# Single changes in a nanobody designed against a DUF3850 domain-containing protein

Target, a DUF3850 domain-containing protein: MCTVHELKIGPMFFSEVLSGNKKAEFRINDREFKCGDFLMLREWEGEYTGNQFIVRITHILEVSNLVSDCSNWVMLSIEPINDQSASVKG

Starting nanobody, numbered sequentially along its chain: QLQLVESGGGLVQAGGSLRLSCTASGSTGSMGWFRQGPGKEREFVAYISGSGGTTYYADSVKGRFTISRDNAKNTLYLQMNSLKSEDTAVYYCAADSEKTDVMNVWGKGTRVTVSS

Computed backbone of the complex, before any changes:
Amino acid sequence: MCTVHELKIGPMFFSEVLSGNKKAEFRINDREFKCGDFLMLREWEGEYTGNQFIVRITHILEVSNLVSDCSNWVMLSIEPINDQSASVKG
Amino acid sequence: QLQLVESGGGLVQAGGSLRLSCTASGSTGSMGWFRQGPGKEREFVAYISGSGGTTYYADSVKGRFTISRDNAKNTLYLQMNSLKSEDTAVYYCAADSEKTDVMNVWGKGTRVTVSS
């Protein structure tokens, strides 16, 4: 069974995900991320702005395989589910 | 552990409506509806925040489906209008059971079949 992870994201990165420019998330794996899980990315600027966007995790790289002192960090490859223009209204 | 029980599924003609319910055994954070069609991956349908103040929909259902919740009854709803054959799926309720921003509890699903 897949899991949905709700994550805060700053407005600058949120905009880049919506545009399709940002296709990865670097996160501490404190949520047990797995391929096939969803990320509900909720825009946060000191409070939730009311904008959100859902993506699916397609691949996970454990960063410790590449860089020392990065245990628990992962790079999550992400793919949008919705048309970016439709998701802005929340 | 929190239990989620979906109901309201059934057979309906295209253009028809159904209302799905999901009753939680206790209080939850955010909740959502997902679905899995025959031979397909589970896909997102709709999301609602713990308070009910924020909703978010998949493009394929926007304008036709409405998610809502009644926190006094620990119940999530999905009003499905203008149903299409491509809406045929098992519909699953999901919840953030521990209010940790992780929806990690799922119901067993309720089947919706839309006939043409």

All structures and outcomes here are computed predictions, and real binding may differ.

## Step 1: p.Tyr47Lys

The binder's Tyr47 hydrogen-bonds to target Glu6 and Arg42 and rests against Glu6 and Met40. Following p.Tyr47Lys, the nanobody is predicted to bind far more weakly than the starting design. No reliable pose emerges, but a flexible, charged chain is probably a poor substitute for a ring covering Met40.

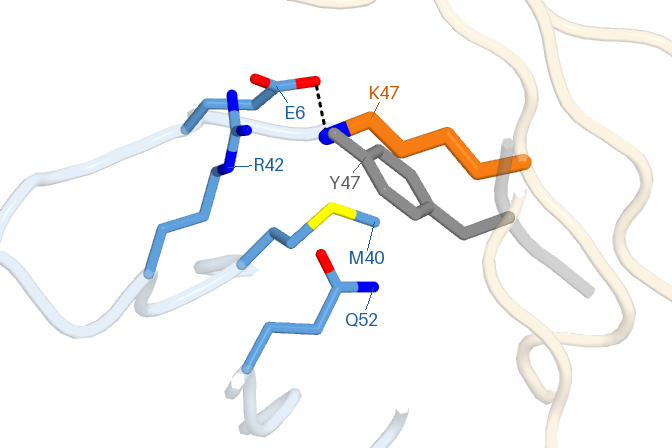
The p.Tyr47Lys change, with the old side chain gray, the new one orange, and target Glu6, Met40, Arg42 and Gln52 blue. In every panel, a dashed line is a polar contact in that particular model; the text counts only contacts that most of the models share.

## Step 2: p.Met103Ile

The binder's Met103 lies against target Val4, and their backbones share a hydrogen bond. In the p.Met103Ile variant, predicted binding is far weaker than in the starting design. The binder cannot be placed confidently; branching so near the backbone may disturb the pairing with Val4.

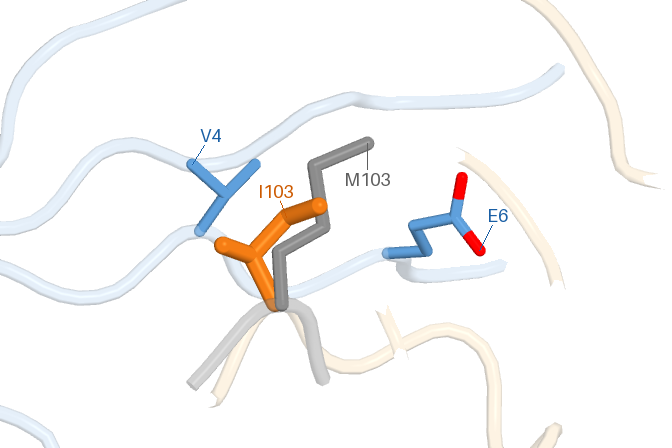
The p.Met103Ile variant laid onto the earlier pose, beside target Val4 and Glu6.

## Step 3: p.Tyr56Asp

The binder's Tyr56 touches target Met40, Gln52, Phe53, Ile54 and Ser87, and hydrogen-bonds to Asn82 and the Ile54 backbone. The p.Tyr56Asp variant is expected to bind worse, so the starting design stays. The new pose is uncertain, though a short carboxylate presumably cannot cover this broad, partly hydrophobic patch.

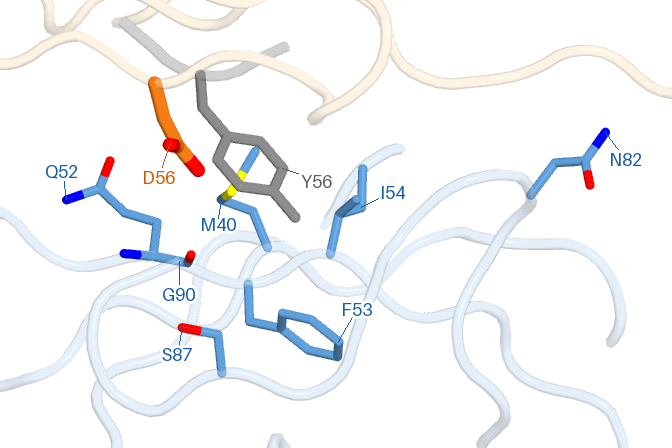
The p.Tyr56Asp change among target Met40, Gln52, Phe53, Ile54, Asn82 and Ser87.

## Step 4: p.Tyr47Trp

Tryptophan replaces the binder's Tyr47, which touches target Met40 and hydrogen-bonds to Glu6 and Arg42. In the prediction, p.Tyr47Trp makes the nanobody bind better, and it is carried forward. Trp47 lies against Glu6, Met40, Arg42 and Gln52 without either hydrogen bond, suggesting that broad aromatic contact matters more here. Nearby, the binder's Thr55 backbone gains a hydrogen bond to target Gln52, while Tyr56 loses its bond to target Ile54.

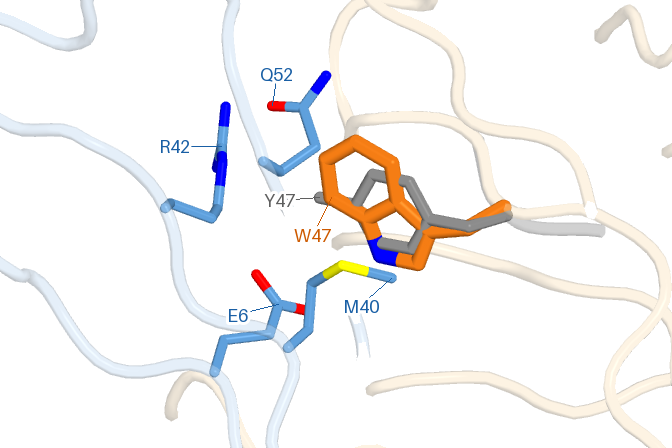
The p.Tyr47Trp change against target Glu6, Met40, Arg42 and Gln52.

## Step 5: p.Val102Trp

The binder's Val102 only grazes target Thr3, Val4, His5 and Arg31. After p.Val102Trp, the binder shows a predicted loss in affinity relative to the best design so far. Trp102 presses against His5 and Arg31, and the neighbouring Met103 backbone gains a hydrogen bond to target Thr3. These added contacts do not explain the loss.

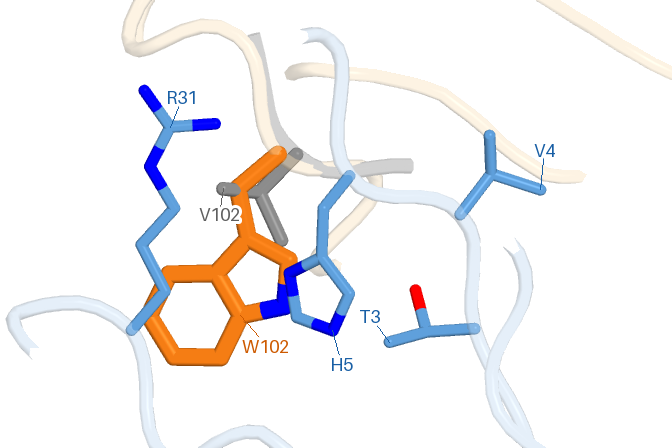
The p.Val102Trp change near target Thr3, Val4, His5 and Arg31.

## Step 6: p.Asp101Lys

The binder's Asp101 sits against the like-charged target Glu6, and its backbone hydrogen-bonds to Glu6 and Arg31. Following p.Asp101Lys, the nanobody is modelled to bind far more weakly. The pose shifts: Lys101 meets target Phe53, and the binder's Ser30 and Trp47 lose their contacts with Glu6. Despite its complementary charge, the long lysine may not fit the original arrangement.

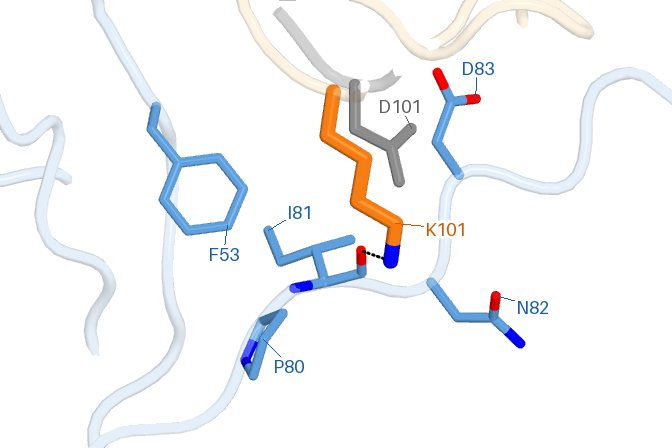
The p.Asp101Lys change, with the old binder laid onto the new pose, near target Phe53 and Pro80 to Asp83.

## Step 7: p.Tyr56His

The binder's Tyr56 now covers target Met40 and Gln52 to Ile54 and hydrogen-bonds to Asn82. The p.Tyr56His variant is predicted to bind about equally well, and tyrosine stays. His56 touches target Met40, Gln52 and Ser87 and hydrogen-bonds to Gln84 and Ser87, while the binder's Asp59 gains bonds to that same loop. These polar contacts may offset the smaller ring.

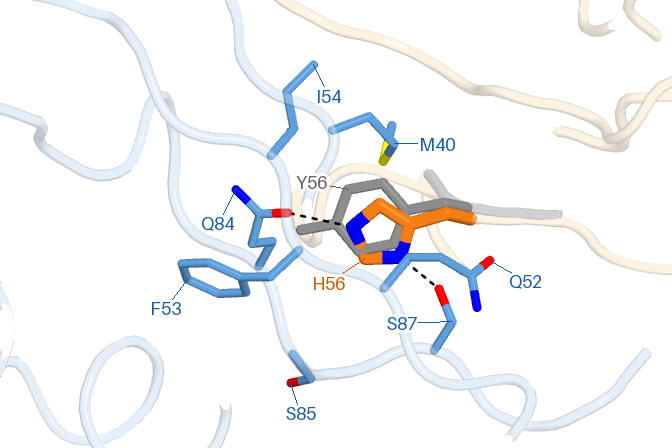
The p.Tyr56His change among target Met40, Gln52, Phe53, Ile54, Gln84 and Ser87.

## Step 8: p.Met103Tyr

Tyrosine replaces the binder's Met103, the partner of target Val4. By the model's estimate, p.Met103Tyr makes the nanobody bind worse. Tyr103 keeps the Val4 contacts and adds packing and a hydrogen bond with target Glu6, but the binder's Trp47 loses touch with Glu6. The rigid ring may gain contacts at its neighbours' expense.

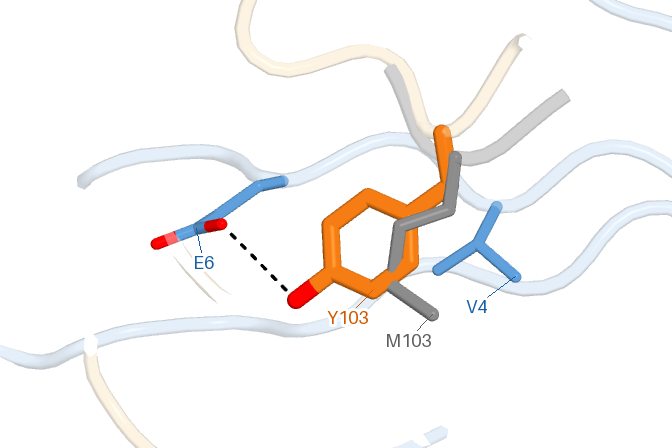
The p.Met103Tyr change beside target Val4 and Glu6.

## Step 9: p.Tyr56Arg

Arginine replaces the binder's Tyr56 over target Met40 and Gln52 to Ile54. After p.Tyr56Arg, affinity is expected to fall below that of the best design so far. Arg56 hydrogen-bonds to target Gln84 and the backbones of Gln52 and Ser85, but leaves Met40 and Ile54. Those bonds apparently cannot repay the loss of the ring's hydrophobic contact.

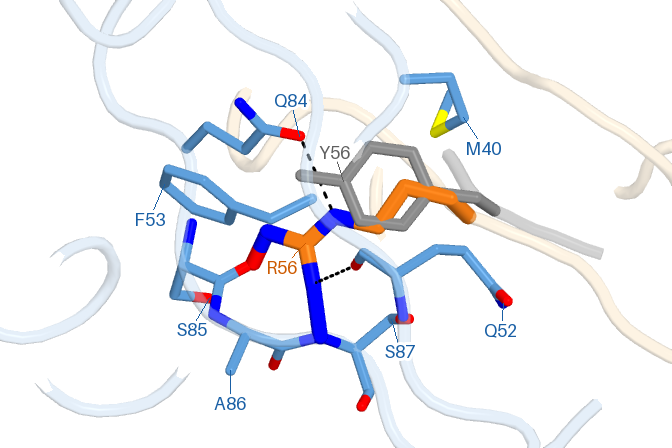
The p.Tyr56Arg change near target Met40, Gln52, Phe53 and Gln84 to Ser87.

## Step 10: p.Ser30Tyr

The binder's Ser30 hydrogen-bonds to target Glu6. Following p.Ser30Tyr, the nanobody is predicted to bind far more weakly. The model finds no dependable pose. Tyrosine carries its hydroxyl much farther from the backbone, so it may crowd the site and miss serine's bond.

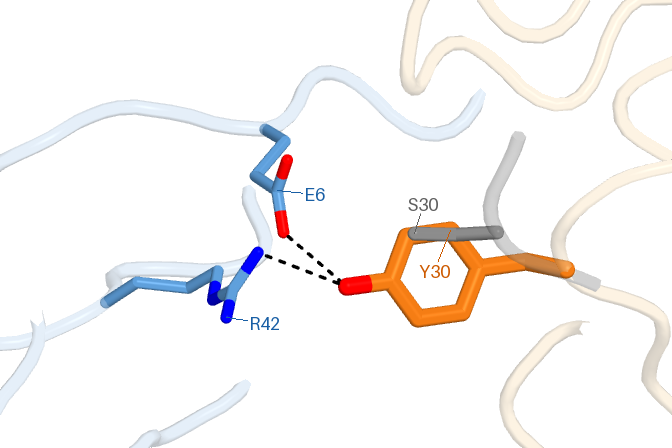
The p.Ser30Tyr change beside target Glu6 and Arg42.

## Step 11: p.Thr100Arg

The binder's Thr100 makes only glancing contact with target Arg31. In the p.Thr100Arg variant, computed binding is stronger than in the best design so far, and the change is kept alongside Trp47. Arg100 also scarcely reaches Arg31, although the binder's Tyr56 regains its hydrogen bond to the target's Ile54 backbone. The arginine's own contacts do not account for the gain.

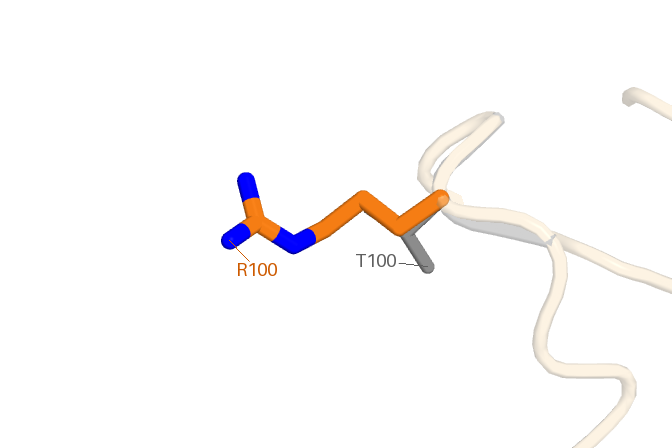
The p.Thr100Arg change, with no target residue close enough to be drawn.

## Step 12: p.Tyr56Val

The binder's Tyr56 spans target Met40 and Gln52 to Ile54, hydrogen-bonding to Ile54 and Asn82. The p.Tyr56Val variant is expected to bind far worse. Val56 reaches only Met40 and Gln52, and the binder's Phe44 and Trp47 lose contact with target Met40 and Glu6, respectively. Valine seems too short for this patch and has no polar group to compensate.

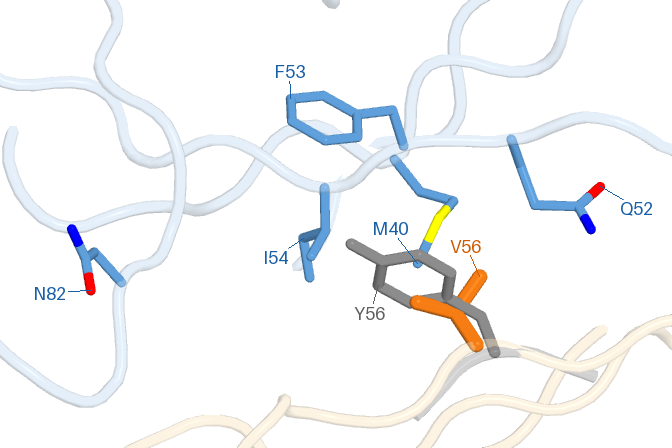
The p.Tyr56Val change among target Met40, Gln52, Phe53, Ile54 and Asn82.

## Step 13: p.Tyr56Phe

This change removes only the hydroxyl from the binder's Tyr56, which hydrogen-bonds to target Ile54 and Asn82. In the prediction, p.Tyr56Phe makes the nanobody bind worse. Phe56 keeps the packing and extends it to target Gln84 and Ser87, but both hydrogen bonds vanish, as do those from the binder's Tyr57 and Asp59 to Asn82. The site appears to prefer a ring that can also hydrogen-bond.

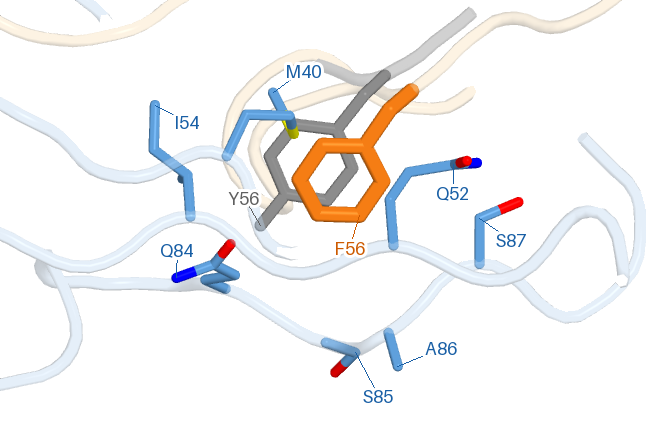
The p.Tyr56Phe change among target Met40, Gln52, Ile54 and Gln84 to Ser87.

## Step 14: p.Asp101Gly

The binder's Asp101 holds target Glu6 and Arg31 through its backbone, with its carboxylate near that of Glu6. After p.Asp101Gly, predicted affinity is about level with the best design so far, and aspartate stays. Gly101 preserves both backbone bonds, which are probably what counts; relief of charge repulsion may also balance the lost packing.

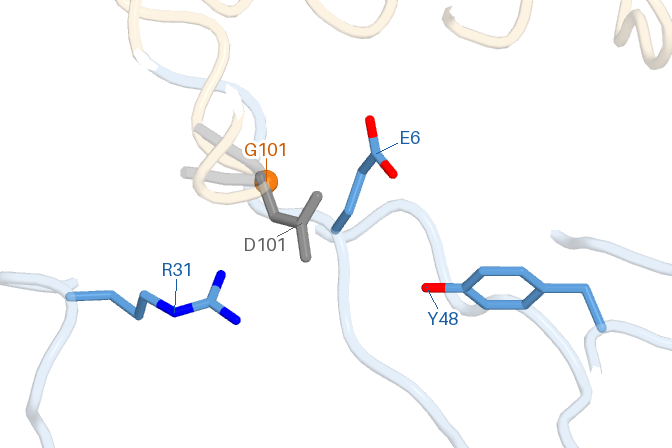
The p.Asp101Gly change near target Glu6, Arg31 and Tyr48.

## Step 15: p.Ser49Asp

The binder's Ser49 just brushes target Arg42. Following p.Ser49Asp, the nanobody is predicted to bind more strongly, and the change is carried forward. Asp49 also makes little contact, so attraction to Arg42 at a distance is only a possible reason. Meanwhile, the binder's Tyr56 trades its hydrogen bond to target Asn82 for one to the Ser85 backbone and gains contact with Gln84.

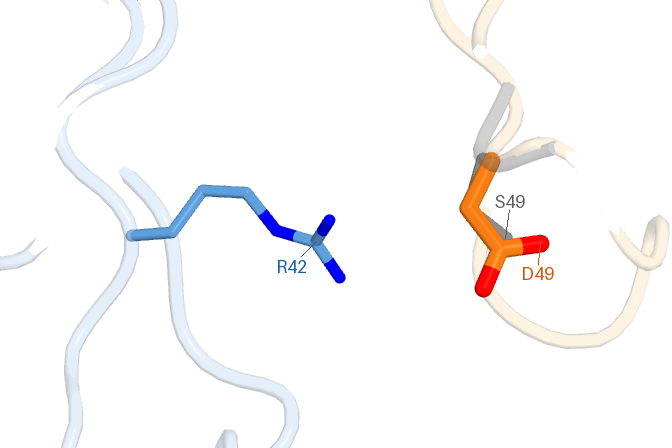
The p.Ser49Asp change near target Arg42.

## Step 16: p.Asn104Ser

The binder's Asn104 hardly reaches target Thr3. In the p.Asn104Ser variant, modelled binding is weaker than in the best design so far, so asparagine stays. Ser104 is similarly peripheral, while the binder's Tyr56 loses contacts with target Gln84, Ser85 and Ala86. Nothing in the local contacts explains that effect.

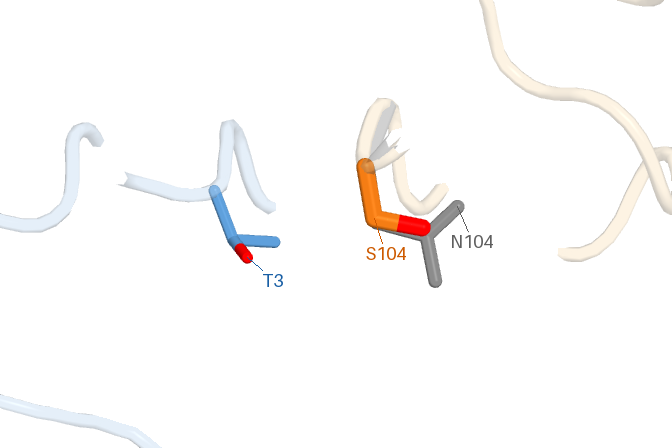
The p.Asn104Ser change near target Thr3.

## The best design: p.Tyr47Trp + p.Ser49Asp + p.Thr100Arg

With these three changes, the nanobody has a confidently modelled interface and is predicted to bind far better than the starting design.

Final sequence: QLQLVESGGGLVQAGGSLRLSCTASGSTGSMGWFRQGPGKEREFVAWIDGSGGTTYYADSVKGRFTISRDNAKNTLYLQMNSLKSEDTAVYYCAADSEKRDVMNVWGKGTRVTVSS

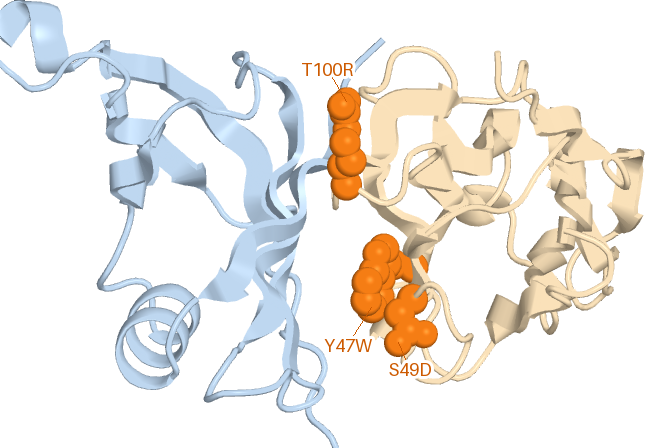
The final complex, with the target pale blue, the binder pale orange and the changed side chains as orange spheres.

## What this target wants from a binder

The predictions favor two aromatic binder residues around target Met40. Position 47 does best with tryptophan, which also covers target Glu6, Arg42 and Gln52. Position 56 prefers a ring with a polar group, tyrosine or histidine, over phenylalanine, arginine, aspartate and especially valine.

Along the target's Val4 to Glu6 strand, they favor backbone pairing from binder positions 101 and 103, with aspartate or glycine at 101, flexible methionine at 103, and a small serine at 30 to hydrogen-bond with Glu6. Lysine at 101, isoleucine at 103 and tyrosine at 30 carry large predicted costs, and added bulk at 102 or 103 is disfavored even when it adds contacts.

At the rim, the predictions favor Asp49, Arg100 and Asn104 in the binder, although each makes little direct contact and the reasons remain uncertain.